# Reshaping a nanobody against UPF0235 protein A2311_02540

The target is the bacterial UPF0235 protein A2311_02540.

Target sequence: MKIEIKVIPNAKRNKIVPLDGSQGYKVYLTAPAVDGKANQALIAFLAEHFQTKKSAVSILRGEKSRQKLIYVKIA

Starting nanobody, numbered sequentially along its chain: AVQLQASGGGFVQPGGSLRLSCAASGFSIGRVRMGWFRQAPGKEREFVSAIDGLSGTTYYADSVKGRFTISRDNSKNTVYLQMNSLRAEDTATYYCAAALDILARRPEEYEYWGQGTQVTVSS

Structure prediction before any mutation:
Amino acid sequence: MKIEIKVIPNAKRNKIVPLDGSQGYKVYLTAPAVDGKANQALIAFLAEHFQTKKSAVSILRGEKSRQKLIYVKIA
Amino acid sequence: AVQLQASGGGFVQPGGSLRLSCAASGFSIGRVRMGWFRQAPGKEREFVSAIDGLSGTTYYADSVKGRFTISRDNSKNTVYLQMNSLRAEDTATYYCAAALDILARRPEEYEYWGQGTQVTVSS
Repeated sequence: MKIEIKVIPNAKRNKIVPLDGSQGYKVYLTAPAVDGKANQALIAFLAEHFQTKKSAVSILRGEKSRQKLIYVKIA
Repeated sequence: AVQLQASGGGFVQPGGSLRLSCAASGFSIGRVRMGWFRQAPGKEREFVSAIDGLSGTTYYADSVKGRFTISRDNSKNTVYLQMNSLRAEDTATYYCAAALDILARRPEEYEYWGQGTQVTVSS
């Protein structure tokens, strides 16, 4: 499963809402805007949401960008 | 305009089955969290079941696990609640609801609500 994600770091709480006009999602993370930390938080958050392992979640594109393409391995 | 229309309620004997439908318009059910809630007279509205639009994960209240099944048909933009092995304590008005935040858990986190459909389980 491939998901387009726009990351909003430094949020007051985690949440996921649909983006207007696309199939993507806006993901709010409390983690800081430092790429390595925000990416780790995103992967952990999505793994928990999909009730799966962190190894099942990977960033295909945009590792250093707010705009990312994410792959989630679905069982 | 966002609308949710629940239907399929009725009278049924204990042990019987009903299937509720919730037809949505103005948004895609595959993009949000869809939930079923119920309220008996004089009681607070309680969670019954939910389906997450993004992951497709289903959730159930302990009182209905094994008896109720939530499902969806994205092509009809409709969510269903199959209710089997019905009991008198399942008697309530059933509401479908939608939350934009797909992490929503409590009734106050759901922005959109349908009109209720009555389910009455009595001999």

All structures and binding effects here come from computation, not experiment.

## CDR1 and the target's loop around Q23

With the starting nanobody as the baseline, what does R31Y in CDR1 do?

Result: It is expected to reduce affinity. The binder's R31 rests against target P18 and Q23 and hydrogen-bonds to the backbone of L19, S22, Q23 and G24. Tyrosine probably cannot reproduce that network, though the candidate cannot be placed reliably on the target.

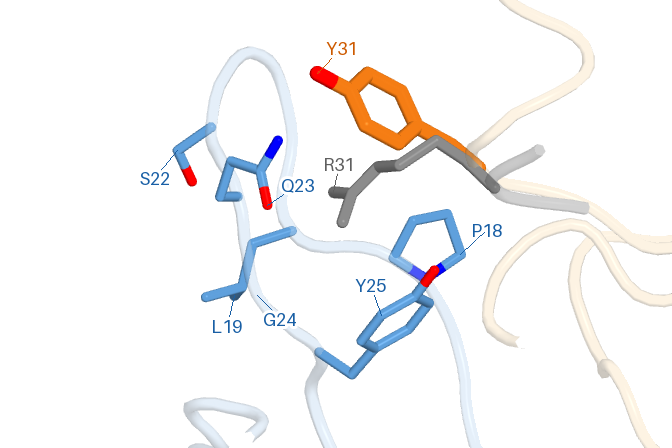
R31Y, with the old side chain gray, the new one orange, and target P18, L19 and S22 to Y25 blue. Here and below, any dashes link polar atoms that lie close in one sampled model; the text goes by what most predictions agree on, which may be fewer bonds.

How does a small, branched side chain fare here, in R31V?

Result: A large loss of affinity is predicted. The binding geometry is uncertain, but valine has neither arginine's reach nor its side-chain hydrogen-bond donors, a likely cause.

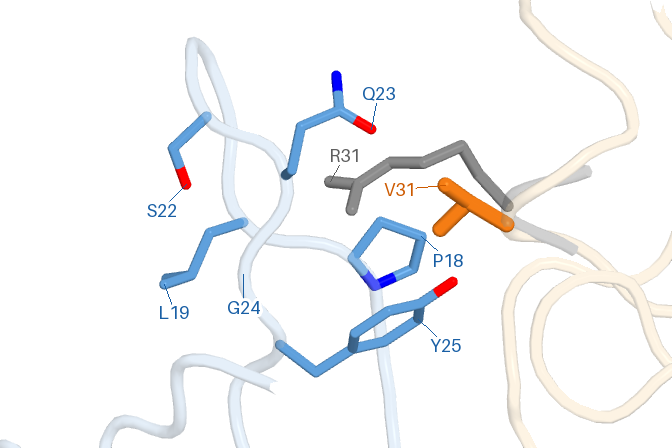
R31V laid onto the baseline's pose, near target P18, L19 and S22 to Y25.

What happens next door with G30P?

Result: Predicted affinity falls. The binder's G30 only grazes target Y25, and the candidate has no dependable bound model. Proline restricts the backbone and may disturb how CDR1 presents R31.

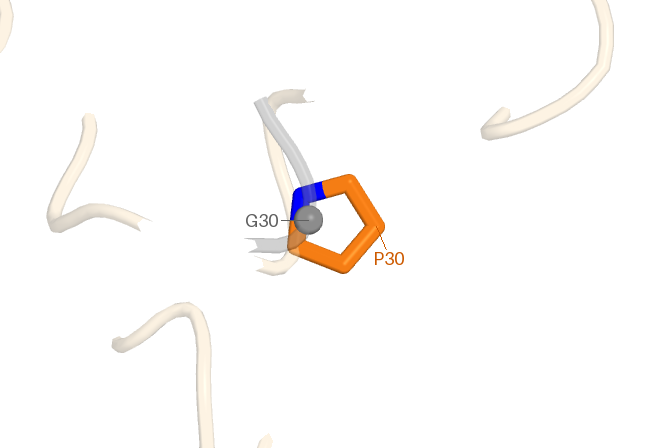
G30P, with no target residue near enough to draw.

## CDR2 and target H49 to Q51

Does T57Y in CDR2 make a difference?

Result: Affinity is expected to hold steady. Threonine just brushes target Q51, while tyrosine lies against F50 and Q51 and hydrogen-bonds to the F50 backbone. Elsewhere, binder D101 gains a hydrogen bond to the target's I16 backbone, and binder L54 loses contact with target I3. New contacts need not bring a net gain, and T57 stays.

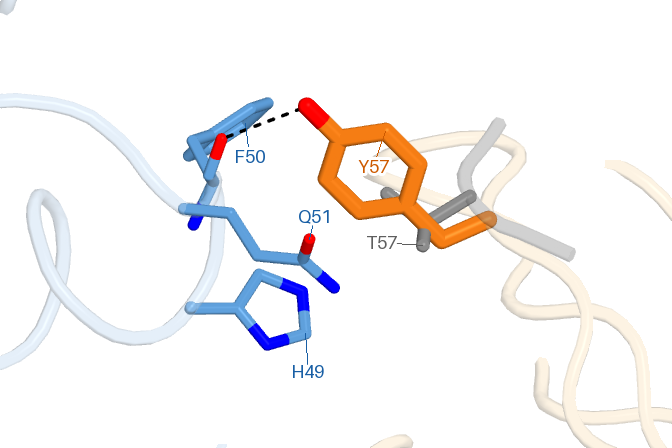
T57Y beside target H49, F50 and Q51.

What if D52S replaces a carboxylate with a hydroxyl?

Result: The change is expected to reduce affinity. Binder D52 hydrogen-bonds to H49 on the target's helix. The shorter, neutral serine may be a poorer partner, although its contacts cannot be modelled with confidence.

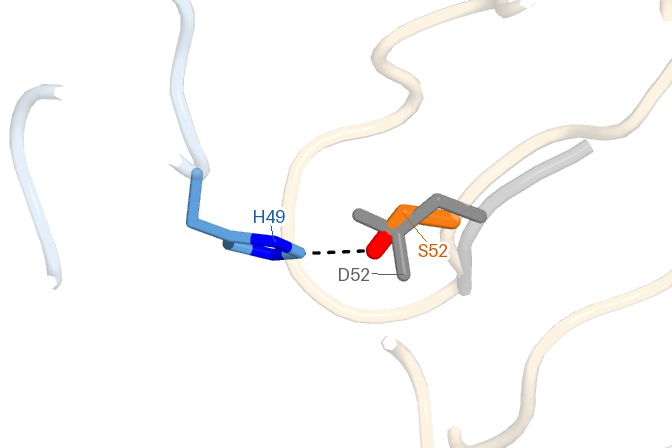
D52S with target H49.

## CDR3 along the target's I16 strand

How does D101E, a longer side chain with the same charge, affect binding?

Result: Weaker binding is predicted. Binder D101 sits against target K15, and no trustworthy arrangement emerges for glutamate. Since the charge is preserved, length seems to matter.

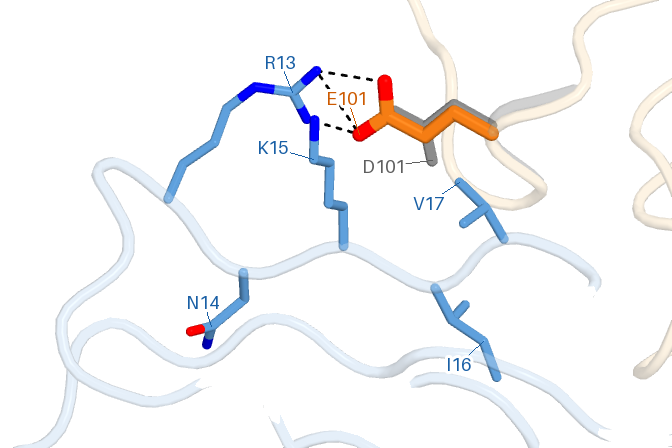
D101E alongside target R13 to V17.

What does an aromatic ring do in L100F?

Result: Expected affinity is essentially unchanged. Leucine and phenylalanine both merely skim target I16, V17 and P18, so the ring finds no extra packing. The baseline keeps L100.

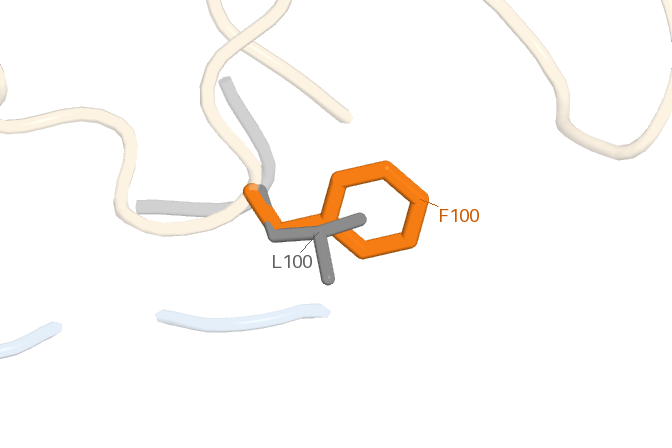
L100F, with no target residue within drawing range.

Does trimming a carbon with I102V matter?

Result: The candidate is predicted to bind about as well as the baseline. Like isoleucine, valine touches target I16 and H49 and makes a backbone-to-backbone hydrogen bond with I16. The missing carbon apparently contributes little, and the change is not kept.

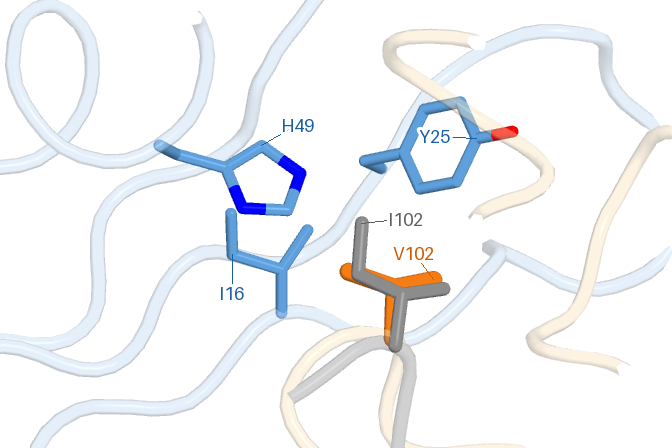
I102V among target I16, Y25 and H49.

And a polar side chain of similar shape, I102T?

Result: Again, little shift in affinity is expected. Threonine keeps the packing and backbone pairing with target I16 and adds a hydrogen bond to that backbone. It gives up target H49, however, and binder L54 loses target I3. These effects may cancel, and I102 remains.

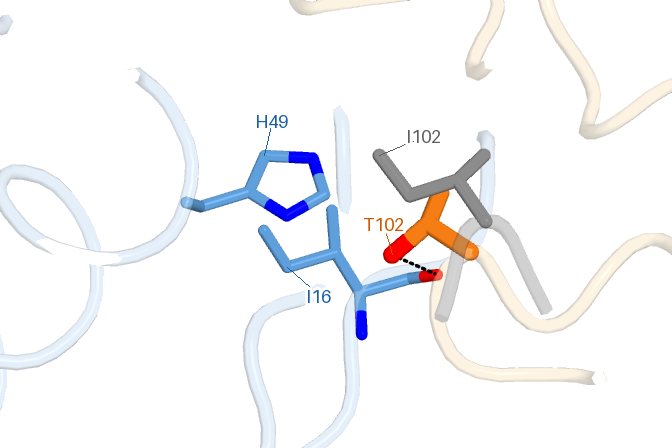
I102T with target I16 and H49.

## Position 31 in CDR1

What comes of placing an amide at position 31 with R31N?

Result: This is expected to reduce affinity sharply. Asparagine can donate hydrogen bonds, but it is uncharged and probably too short to span the target backbone from L19 to G24 as arginine does. Its own placement is unresolved.

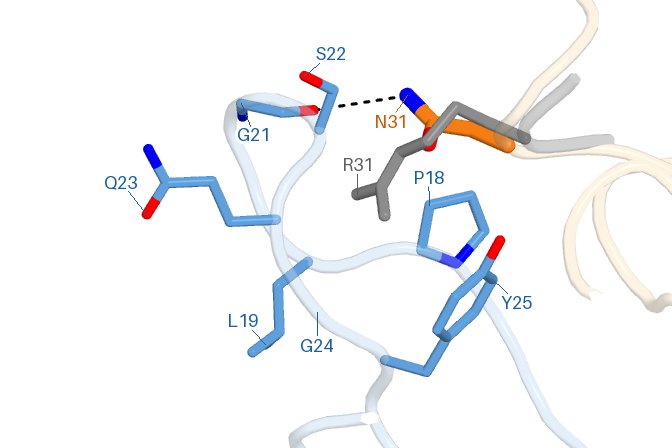
R31N near target P18, L19 and G21 to Y25.

## CDR2 near target Q51

What is the effect of removing a ring with Y59Q?

Result: Predicted affinity stays about level. Tyrosine's faint contact with target Q51 disappears, glutamine finds no lasting partner, and binder L54 loses target I3. The position looks peripheral, and Y59 is retained.

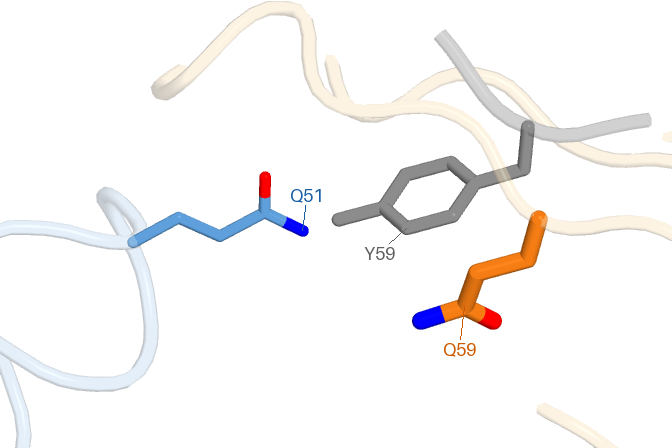
Y59Q beside target Q51.

How about a long, positive side chain, T57R?

Result: It is expected to enhance affinity, and the candidate becomes the baseline. Arginine settles against target Q51, which threonine hardly reaches, and binder D101 gains a hydrogen bond to the target's I16 backbone. T57Y makes both contacts without benefit, so arginine's charge or flexibility may be the difference.

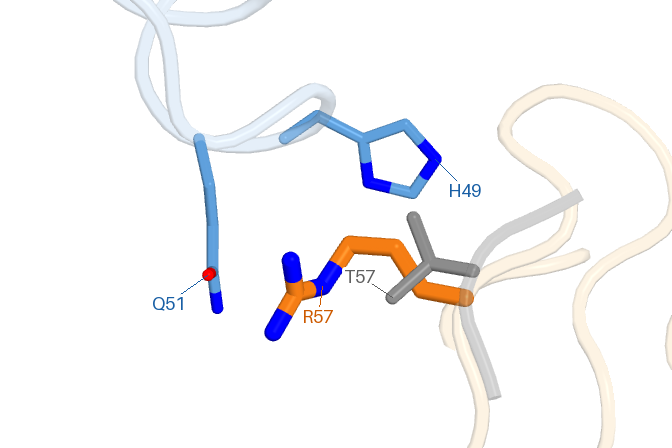
T57R with target H49 and Q51.

## Around the target's helix

On this baseline, what does L103Y in CDR3 do?

Result: A drop in affinity is predicted. Leucine contacts target N14, K15 and F45, whereas tyrosine keeps F45 and trades the others for H49. Binder D101 also loses its hydrogen bond to target I16. The larger ring may draw CDR3 away from the strand.

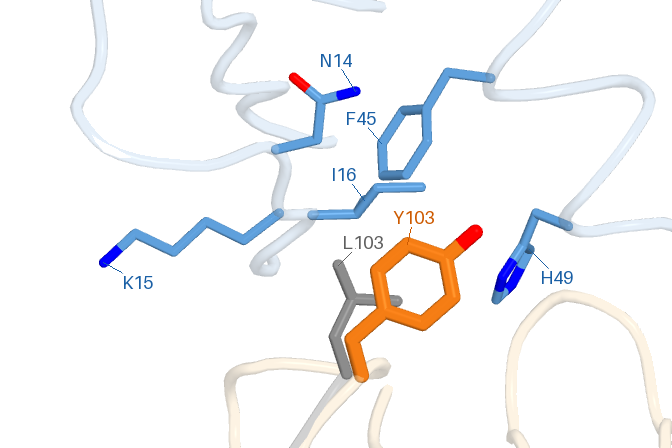
L103Y amid target N14, K15, I16, F45 and H49.

What follows from S55H in CDR2?

Result: Histidine is expected to reduce affinity. The small serine fits against target F50, and a ring may crowd that spot. The candidate's position on the target is too uncertain to confirm this.

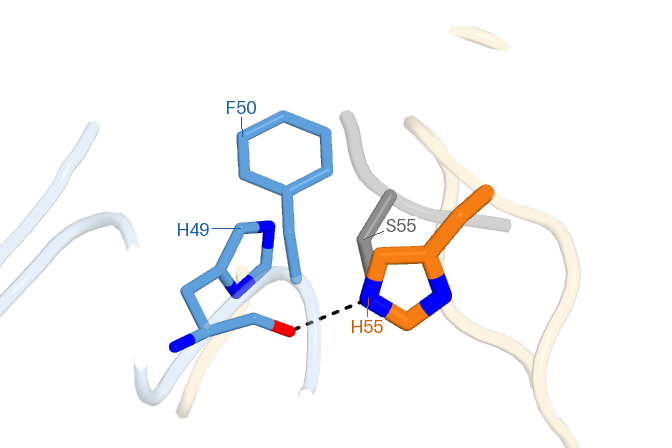
S55H beside target H49 and F50.

Does moving a side-chain branch with I102L alter binding?

Result: The change is expected to enhance affinity greatly, and it joins T57R in the baseline. Leucine preserves the backbone pairing with target I16 and the contacts with I16 and H49, and also reaches Y25. Binder R57 gains a hydrogen bond to the target's E48 backbone.

There are losses too: binder L54 and L103 stop touching target I16 and K15, respectively, and binder D101 loses its hydrogen bond to I16. Isoleucine, valine and threonine all branch next to the backbone and perform alike, so leucine's more distant branch probably fills this site better.

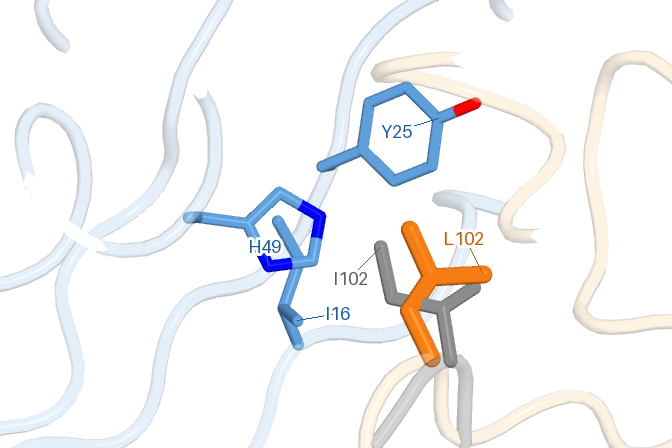
I102L among target I16, Y25 and H49.

## The arginines of CDR1

With R57 and L102 in place, how does R31L fare?

Result: Predicted affinity falls steeply. In this baseline, R31 lies against target P18, Q23 and Y25, hydrogen-bonds to the backbone of L19, S22, Q23 and G24, and bonds to Y25 through its own backbone. Leucine retains only glancing contact with P18 and Y25. Together with the other changes here, this suggests a need for arginine's long reach and polar tip.

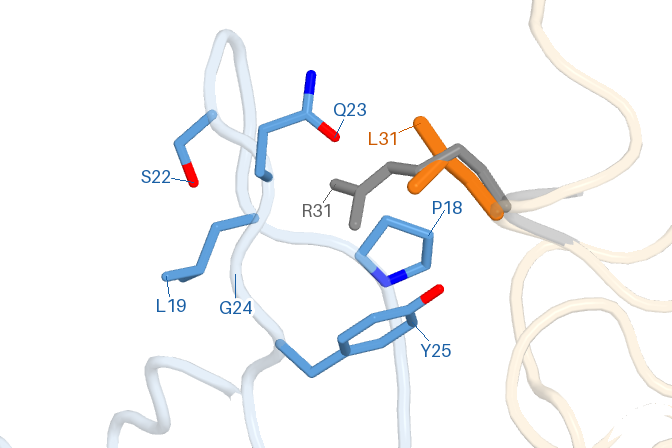
R31L facing target P18, L19 and S22 to Y25.

What about the same swap two positions along, R33L?

Result: This one is expected to enhance affinity and is carried forward. Neither residue has a persistent contact with the target. Binder D101 regains its hydrogen bond to the target's I16 backbone, while binder R57 loses its bond to the target's E48 backbone. The contacts do not clearly explain the gain, which may be indirect.

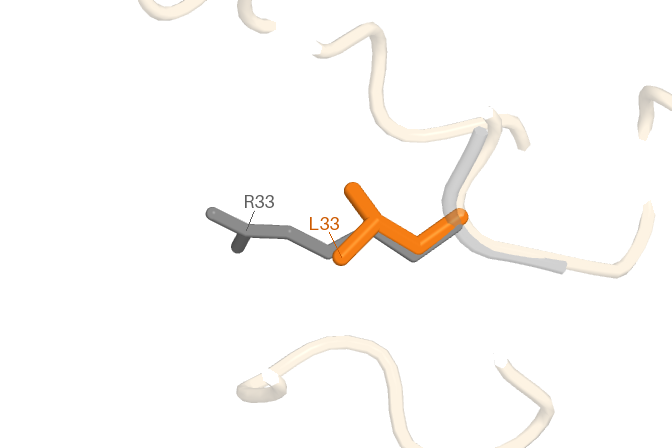
R33L, with no target residue close enough to show.

## CDR2 opposite target H49

What happens when D52H puts a histidine opposite the target's own?

Result: Much weaker binding is expected. Aspartate's hydrogen bond to target H49 gives way to simple packing. Binder L102 also loses contact with H49, and binder D101 loses its hydrogen bond to target I16. As with D52S, the carboxylate appears important, and the bulkier ring may additionally unsettle CDR3.

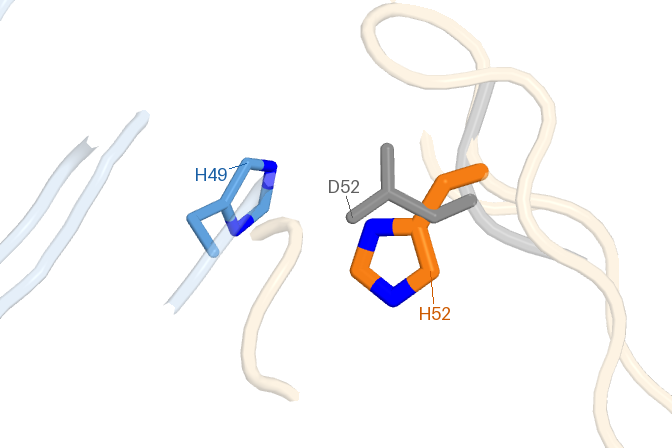
D52H with target H49.

## What the target wants from a binder

The best design in the series combines R33L, T57R and I102L, and is predicted to bind far more strongly than the start.

Final sequence: AVQLQASGGGFVQPGGSLRLSCAASGFSIGRVLMGWFRQAPGKEREFVSAIDGLSGRTYYADSVKGRFTISRDNSKNTVYLQMNSLRAEDTATYYCAAALDLLARRPEEYEYWGQGTQVTVSS

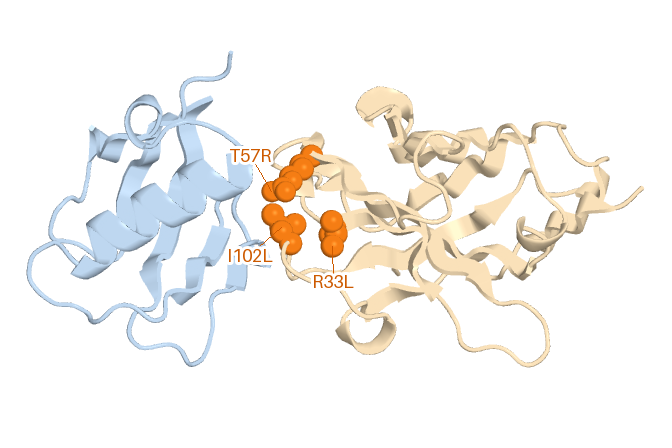
The final complex, with the target pale blue, the binder pale orange and side chains that differ from the start as orange spheres.

The predictions favor arginine at binder position 31, hydrogen-bonding to the backbone of the target's L19 to G24 loop, and aspartate at 52, paired with target H49. At 102 they favor leucine, which pairs its backbone with target I16 and nestles among I16, Y25 and H49.

Around that core, they prefer a small serine at 55, aspartate at 101 and leucine at 103. Arginine suits position 57, where it forms a salt bridge with target E48 in the confidently modelled final complex. Leucine is preferred to arginine at 33, despite making no lasting target contact.

The predictions argue against replacing binder R31 or D52, putting proline at 30, lengthening D101, or introducing histidine at 55 or tyrosine at 103. Positions 59 and 100 tolerate the changes tried but gain nothing from them.